Reading a minibinder interface, mutation by mutation

The target is an Spx/MgsR family transcriptional regulator from Gammaproteobacteria.

Target sequence: MIKLYGIKNCDTVRKARKWLEQKGIEHTFTDYRDEPLSKSELNGWYDAVGDKLLNKRSTTWKQLSDAERSADSKDAIVGLLAQHPTLIKRPVLVKADTVHVGFSDKDYQQFF

Starting minibinder: NVADDFSENYSVRDLLYFLQDILDDFFEKLEDEDSPEVEKLMDKANKVLEKLSKMGASNRKIYKIIKAVYKALKKGDEDKLLKILDKV

Structure prediction before any mutation:
């Protein structure tokens, strides 16, 4: 089962959804602002992709305190992502045990 | 199509989320990692989001800002984006 996660308002997420639909790939989509992710899911994603999961180019990141922006442990980063879902790089593609963040046509062609 | 997914009848909260989301999507795609110009845009975008929330901006006002911003983002026109944000 292919699972796609993100924020539905983002063009990058829309491109990924459209790509999967046009290729006839069955998948689910979860908007994680509407349906919050569990810490179990976030821990697993961090194990798979590490710091790539954290979007420091977000306006949310600019709003964090200096202490929050200094987070560098798994537990601290996962805590921030759970508390501020817009910090999660999107989309997140989950295919079996593989986790991929971001979308490009080149990357998706390699996975399918 | 983003224009089909929102209207001025959305709540102020949802319209502000929409504005935040399209800006964040744009900033994440930029390749200029240490550009002072990009940092200036990100700082201004953050201040605009705060101002609109604090001032109690109407649905109609936020919707118009979203339309103008999205048009600039589709073109990758950073100068136009800054001008729009400066007028808020």
């Amino acid at each position: 089962m292919i699972k796609l996660y993100g924020i539905k308002n983002c063009d990058t997420v829309r491109k990924a959804r459209k790509w999967l639909e046009q290729k006839g790939i069955e998948h689910t989509f979860t908007d994680y602002r509407d349906e919050p992710l569990s810490k179990s899911e976030l821990n697993g994603w961090y194990d798979a992709v590490g710091d790539k999961l954290l979007n420091k180019r977000s306006t949310t990141w600019k709003q964090l305190s200096d202490a929050e922006r200094s987070a560098d442990s798994k537990d601290a980063i996962v805590g921030l992502l759970a508390q501020h879902p817009t910090l999660i790089k999107r989309p997140v593609l989950v295919k079996a045990d593989t986790v991929h963040v971001g979308f490009s046509d080149k990357d998706y062609q390699q996975f399918f | 199509n983003v224009a089909d997914d929102f209207s001025e009848n959305y709540s102020v909260r949802d319209l502000l989320y929409f504005l935040q989301d399209i800006l964040d999507d744009f900033f994440e795609k930029l390749e200029d990692e240490d550009s002072p110009e990009v940092e200036k845009l990100m700082d201004k975008a953050n201040k605009v989001l705060e101002k609109l929330s604090k001032m109690g901006a109407s649905n109609r006002k936020i919707y118009k800002i979203i339309k103008a911003v999205y048009k600039a983002l589709k073109k990758g026109d950073e100068d136009k984006l800054l001008k729009i944000l400066d007028k808020v």

Nothing here is measured in a lab: the structures and the effects of all mutations are computed predictions.

Problem: If the binder carried E28Y+D32H+M42E+L49A, would its predicted binding get stronger? In the starting sequence, our first working design, E28 forms a salt bridge with target R90 and the D32 backbone hydrogen-bonds to target R57. M42 lies against target R57 and K62, and L49 against target T59.

Solution: No, it is predicted to weaken sharply, and the model cannot place the binder with confidence. Losing a salt bridge and two hydrophobic contacts could explain this, but no single mutation can be blamed.

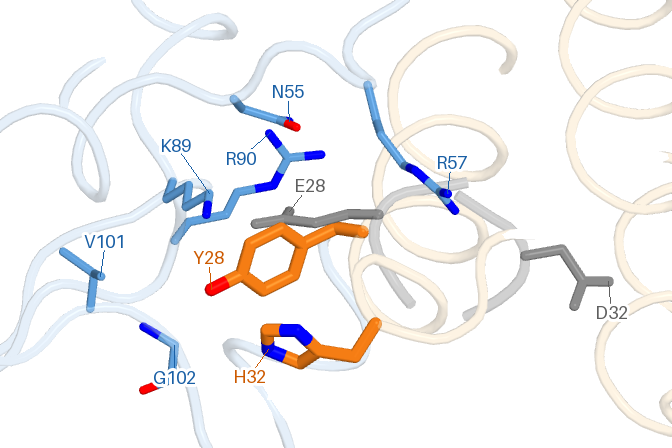
E28Y and D32H near target N55, R57, K89 and R90, with old side chains in gray, new ones in orange and target residues in blue. Dashes in these pictures mark polar contacts in a single prediction; some don't hold up in repeat predictions, and the text doesn't count them.

Problem: Is V2H+E33D predicted to bind better or worse than the working design? Both sit in binder loops, where V2 rests on target D11 and R14, and E33 grazes target R57.

Solution: Neither; predicted binding is about the same. H2 hydrogen-bonds to target N9 and R14. The D33 backbone bonds to target R57 and binder D34 gains a salt bridge there, while D32 loses its bond. The loops seem to trade contacts for no net gain.

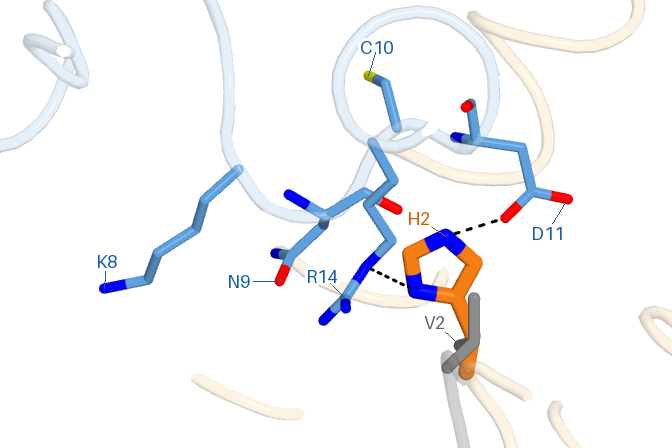
V2H beside target N9, D11 and R14.

Problem: How does D24E+E39H+D43P+N46Y compare with the working design? D24, in the binder's first helix, hydrogen-bonds to the side chain and backbone of target T59. In the second helix, E39 and D43 form salt bridges with target K62, and N46 hydrogen-bonds to target Q63.

Solution: It is predicted to underperform badly, with no reliable bound arrangement. Both acidic partners of K62 are gone, proline tends to disrupt helices, and a longer side chain at 24 may overshoot T59.

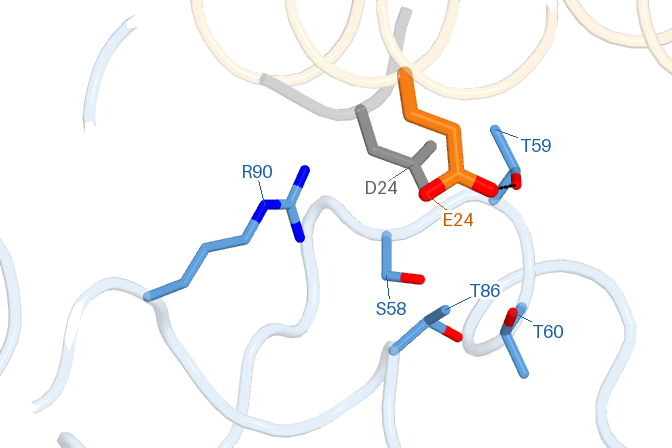
D24E near target S58, T59 and T60.

Problem: Is F18Q+D25S worth pursuing for predicted binding? Both lie in the first helix. F18 leans on target N9, while D25 touches target C10 and hydrogen-bonds to target T12 and the backbone of D11.

Solution: No, it is predicted to bind far worse, and its placement is uncertain. Serine may be a poor stand-in for a carboxylate that accepts several hydrogen bonds, though losing the ring at 18 could also matter.

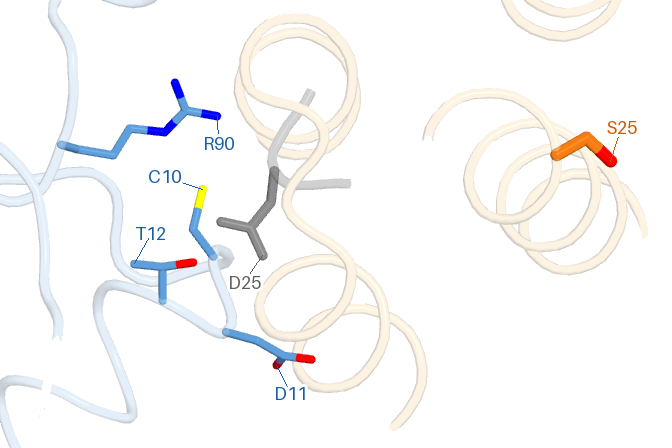
D25S laid onto the earlier design's pose, near target C10, D11 and T12.

Problem: Is Y17F+F18Y likely to harm predicted binding? In the first helix, Y17 lies against target R33 and F18 against target N9.

Solution: No, it is predicted to be neutral. Each ring keeps its partner, suggesting that a hydroxyl matters little at either position.

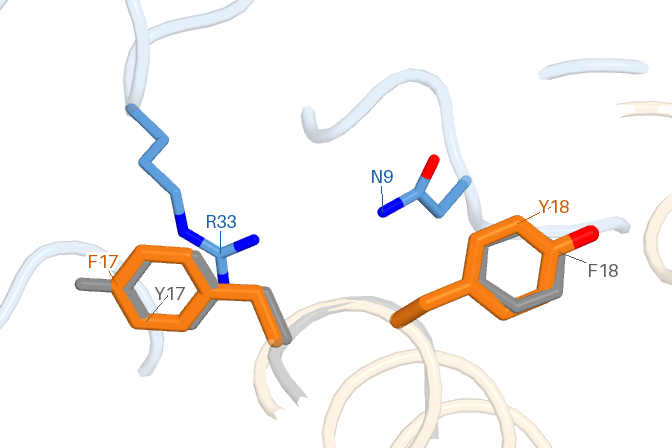
Y17F and F18Y with target N9 and R33.

Problem: If we make D5Q+E28Q, do we lose predicted affinity? Binder D5 forms a salt bridge with target R14. E28 forms another with target R90 and also touches target N55 and K89.

Solution: No, predicted affinity holds about level. Q5 still rests on R14, and Q28 keeps N55 and K89 while hydrogen-bonding to the R90 backbone. Neither salt bridge looks essential when an amide stays in contact. With no gain so far, the starting sequence remains the working design.

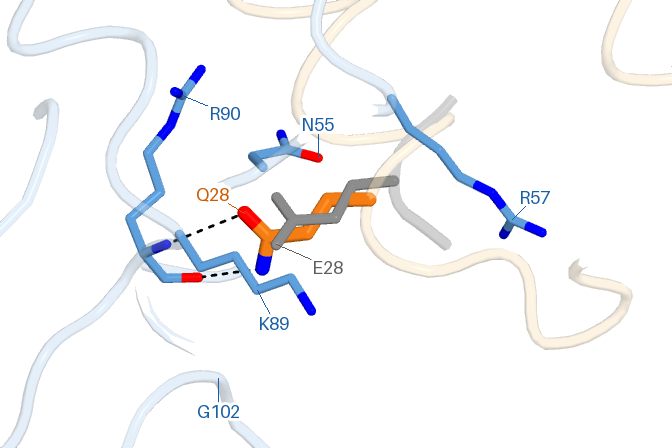
E28Q among target N55, K89 and R90.

Problem: Would D25N+E33K strengthen predicted binding? Binder D25 hydrogen-bonds to target D11 and T12, although it sits close to the like charge of D11. Binder E33 only brushes target R57.

Solution: No, predicted binding weakens greatly, and no dependable complex emerges. Removing the repulsion might look helpful, but asparagine swaps an acceptor oxygen for a donor group, which may spoil the hydrogen bonds. K33 could also repel R57.

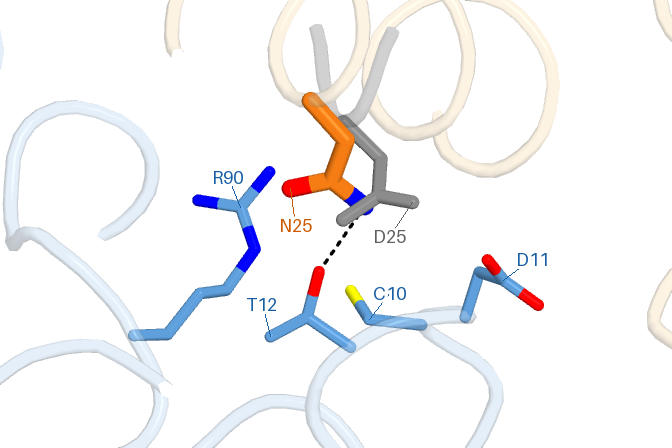
D25N near target C10, D11 and T12.

Problem: Is Y17R+F18T+D21Q+L30Y predicted to bind better or worse? Y17 and F18 touch target R33 and N9, respectively. D21 touches target I7, hydrogen-bonds to N9 and forms a salt bridge with R33. The L30 backbone bonds to target R57.

Solution: Far worse, by prediction, with no trustworthy pose. One plausible cause is that R33 loses its acidic partner just as another arginine arrives next to it.

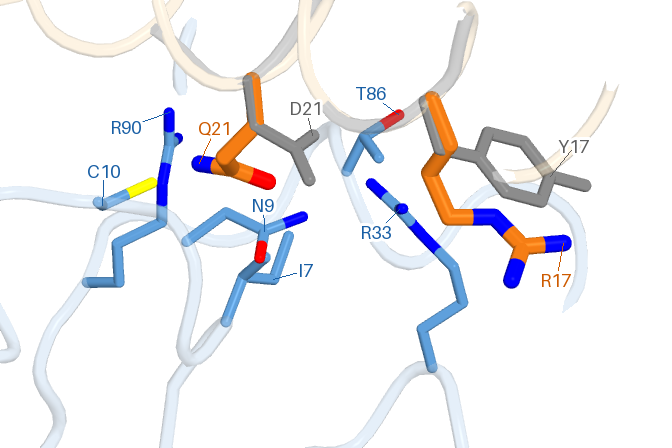
D21Q and Y17R laid onto the earlier design's pose, near target I7, N9 and R33.

Problem: How does Y17N+N46A affect the binder? Y17 rests on target R33. N46, in the second helix, touches target K62 and hydrogen-bonds to target Q63.

Solution: It is predicted to outperform the working design by a wide margin, and takes its place. N17 still touches R33. A46 fits against target T59 and Q63 and bonds to Q63 through its backbone, while binder F27 gains contact with T59 and D43 packs against K62. Small, helix-friendly alanine may let the second helix settle closer, but the two mutations share the credit.

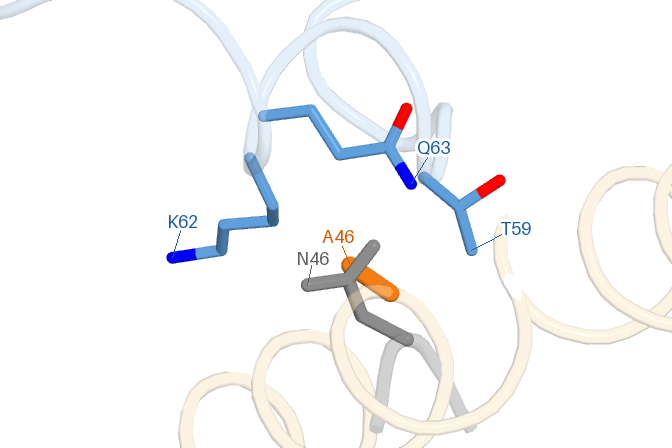
N46A beside target T59, K62 and Q63.

Problem: Is A3M+E28Q+E33D+E50L worth pursuing? Binder A3 has no stable target contact, and E28 touches target K89 and pairs with R90. E33 and E50 skim target R57 and Q63, respectively.

Solution: Yes, it is predicted to bind better, and all four mutations join Y17N+N46A in the working design. Q28 touches N55 and K89 and bonds to the R90 backbone, the D33 backbone bonds to R57, and binder V2 settles onto target N9, C10 and D11. M3 and L50 hardly engage the target. E28Q and E33D each appeared earlier in neutral variants, so the source of the gain is unclear.

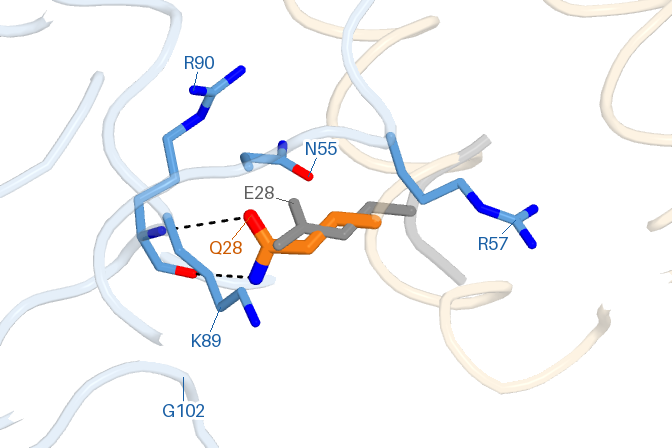
E28Q with target N55, R57, K89 and R90.

Problem: Is D4E+A45S likely to be harmful? D4, in the binder's opening loop, is only fleetingly near target R14. A45, in the second helix, barely reaches target T59.

Solution: No, it is predicted to be neutral, so the working design stands. E4 gains a salt bridge with R14, S45 stays marginal, and binder F27 loses contact with T59. An exposed salt bridge on a loop may add little because water competes for both charges.

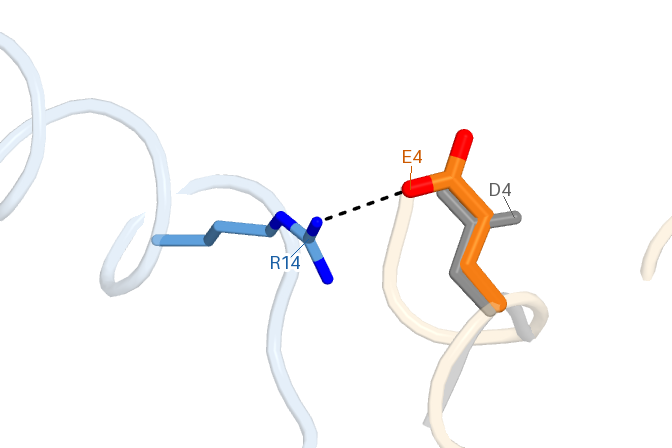
D4E beside target R14.

Problem: If we make D5T+N17Q+Q20G+F27W, do we lose predicted affinity? D5 pairs with target R14, N17 touches target R33, Q20 hydrogen-bonds to target T60, and F27 lies against target R57 and T59.

Solution: Yes, predicted affinity falls steeply. Q17 keeps R33, but the R14 salt bridge and T60 bond vanish, and W27 holds R57 without T59. Binder D21 also loses target I7 and N9. Flexible glycine and bulky tryptophan may together unsettle the first helix.

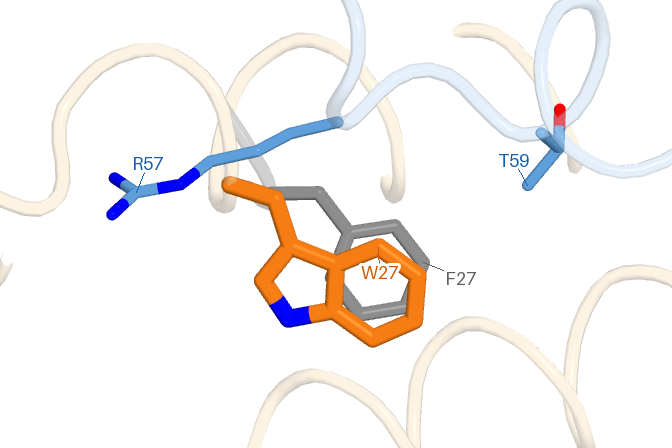
F27W near target R57 and T59.

Problem: Would N1P+D21Q+L30F+D43E strengthen predicted binding? Binder N1 grazes target D11 and R14, while D21 engages target I7, N9 and R33. The L30 backbone bonds to target R57, and D43 pairs with target K62.

Solution: No, it is predicted to weaken greatly. P1 and Q21 touch N9 and F30 keeps the backbone bond, but Q21 loses I7 and both salt bridges disappear. Binder V2 also slips off the target. Short aspartates may suit 21 and 43 better than longer side chains do.

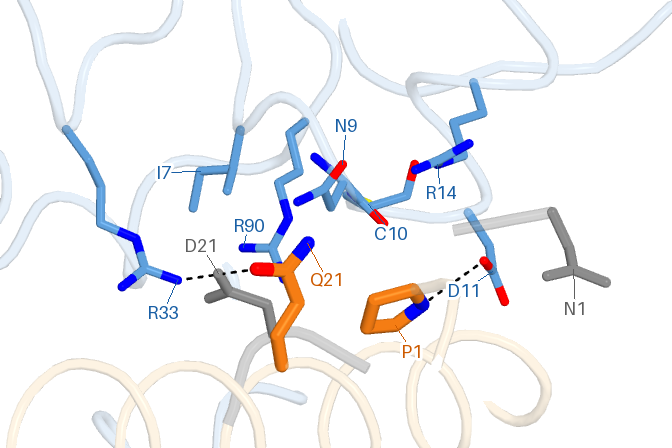
D21Q and N1P near target I7, N9, C10 and R33.

Problem: Is N1H+Q20L+E39Y+L50N predicted to bind better or worse? Binder N1 and L50 hover at the edge, near target R14 and Q63 respectively. Q20 hydrogen-bonds to target T60, and E39 pairs with target K62.

Solution: It is predicted to be far worse. H1 and N50 remain peripheral, L20 shifts to target T86, and Y39 bonds to target R57. The likeliest cost is the loss of polar partners for T60 and K62.

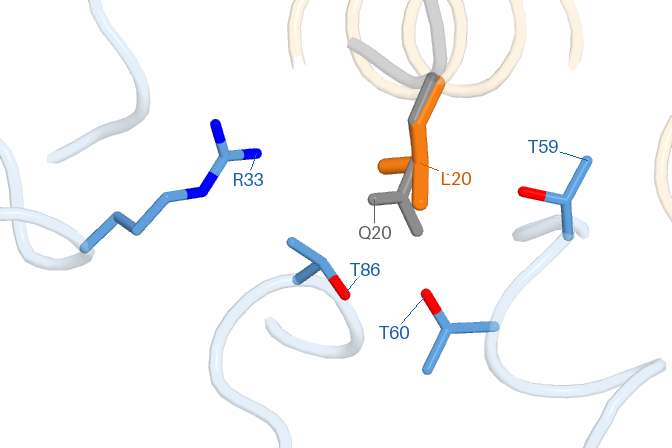
Q20L near target T59, T60 and T86.

Problem: How does D25Y+E31P compare with the working design? D25 touches target C10 and hydrogen-bonds to the backbone and side chain of target T12. E31, just past the first helix, forms a salt bridge with target K89.

Solution: It is predicted to underperform heavily. Y25 rests on target D11 without the T12 bonds, and P31 trades the salt bridge for a backbone bond to target R57. Binder D21, F27 and Q28 also lose contacts, suggesting that the helix is seated less well.

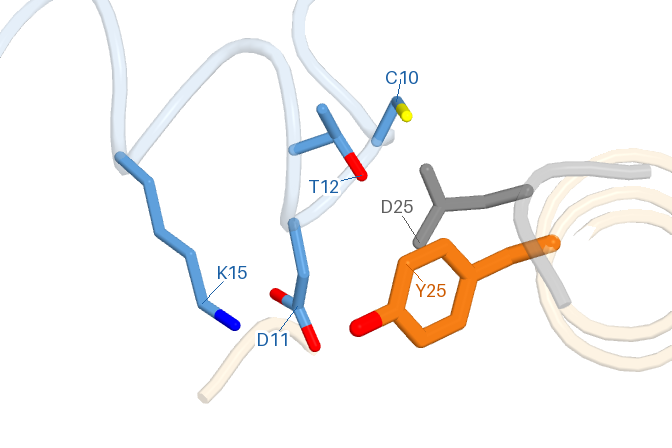
D25Y near target C10, D11 and T12.

Problem: Is Q20N+D34S worth pursuing? Binder Q20 hydrogen-bonds to target T60, while the loop residue D34 scarcely meets target R57.

Solution: No, it is predicted to bind worse. N20 bonds to target T59 instead, and binder D24 loses its packing there. Since S34 stays marginal, the likely explanation is that asparagine is too short to reach T60.

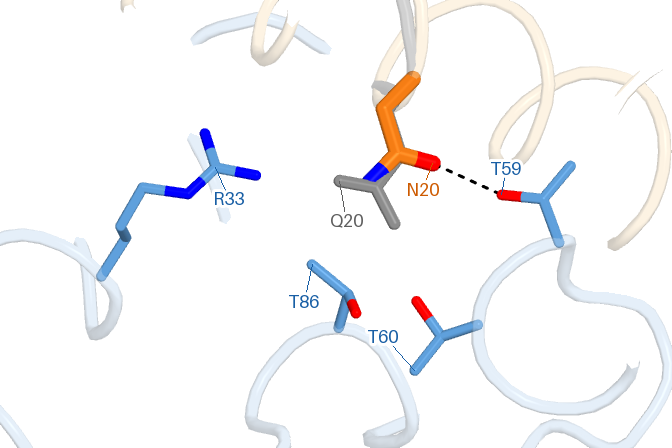
Q20N near target T59 and T60.

Problem: Is L30Q+E39Q likely to harm predicted binding? L30 bonds to target R57 through its backbone, and E39 forms a salt bridge with target K62.

Solution: No, the prediction is neutral, and the working design is unchanged. Q30 keeps the backbone bond, which needs no particular side chain, and Q39 hydrogen-bonds to K62. That lysine seems content with a neutral partner at 39 while binder D43 remains.

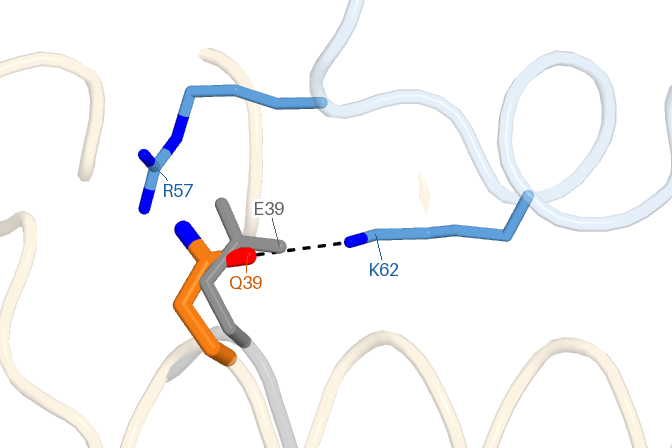
E39Q with target R57 and K62.

Problem: If we make D4A+F18L+D21Q+D25I, do we lose predicted affinity? D4 brushes target R14 and F18 leans on target N9. D21 bonds to target N9 and R33, and D25 to target T12.

Solution: Yes, predicted affinity drops drastically, and the model finds no convincing placement. Two aspartates one helical turn apart disappear together, probably removing the anchors for this end of the interface.

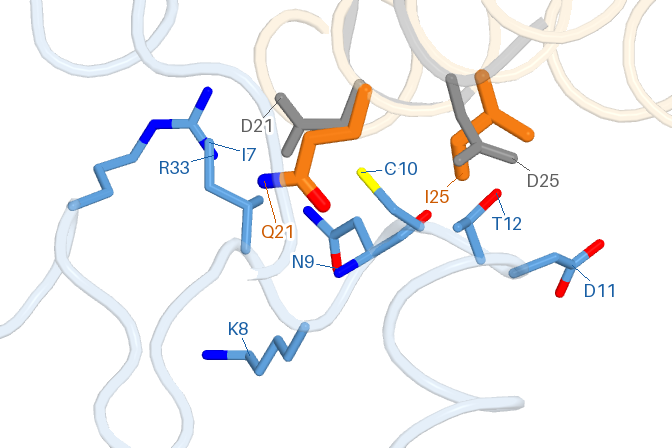
D21Q and D25I laid onto the earlier design's pose, near target N9, C10, T12 and R33.

Problem: Would Q28L+L30I+D33S+L49N strengthen predicted binding? Q28 touches target N55 and K89 and bonds to the target R90 backbone. The L30 and D33 backbones bond to target R57, and L49 rests on target T59.

Solution: No, it is predicted to weaken. L28 and I30 make backbone bonds to R57 and S33 touches it, but the R90 bond goes, N49 leaves the target, and binder E31 loses its salt bridge with K89. Position 28 may need a polar tip, and 49 a sizeable hydrophobic side chain.

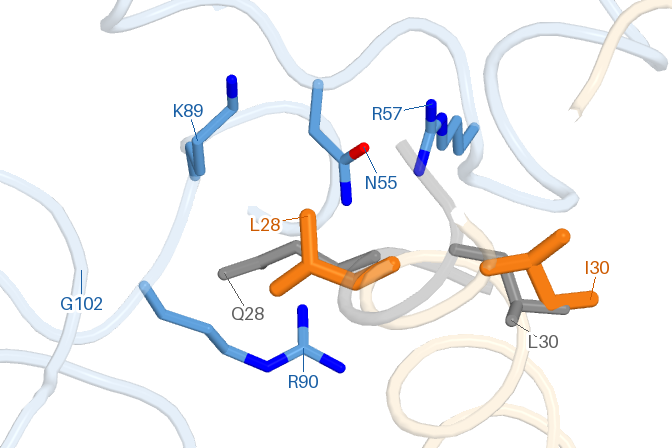
Q28L and L30I near target N55, R57, K89 and R90.

The best design overall carries A3M+Y17N+E28Q+E33D+N46A+E50L. It is predicted to bind far better than the start, with a confidently modelled interface.

Final sequence: NVMDDFSENYSVRDLLNFLQDILDDFFQKLEDDDSPEVEKLMDKAAKVLLKLSKMGASNRKIYKIIKAVYKALKKGDEDKLLKILDKV

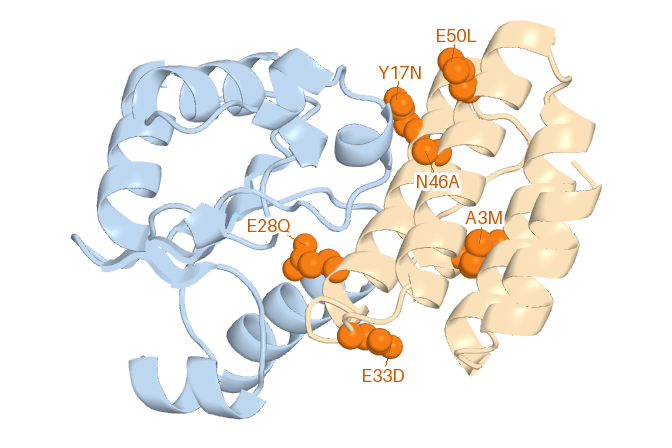
The final complex, with the target in pale blue, the binder in pale orange and the side chains that differ from the start as orange spheres.

The predictions favor a first helix with three aspartates facing the target: binder D21 for target N9 and R33, D24 for target T59, and D25 for target T12. Every variant replacing one of them fares far worse, though always alongside other mutations. They also favor glutamine at binder position 20 to reach target T60, and glutamine or glutamate at 28 near target K89 and R90. Binder F18 can be tyrosine, and the largest predicted gain pairs asparagine at 17 with a small alanine at 46.

Around target R57, T59 and K62, the favored designs keep the hydrophobic binder residues F27, M42 and L49, the acidic D43, and a glutamate or glutamine at 39. Extra loop contacts with target R14 bring no predicted gain. The changes to avoid are those that strip out the polar anchors, put bulky rings in their place, or introduce glycine or proline into the contacting helices.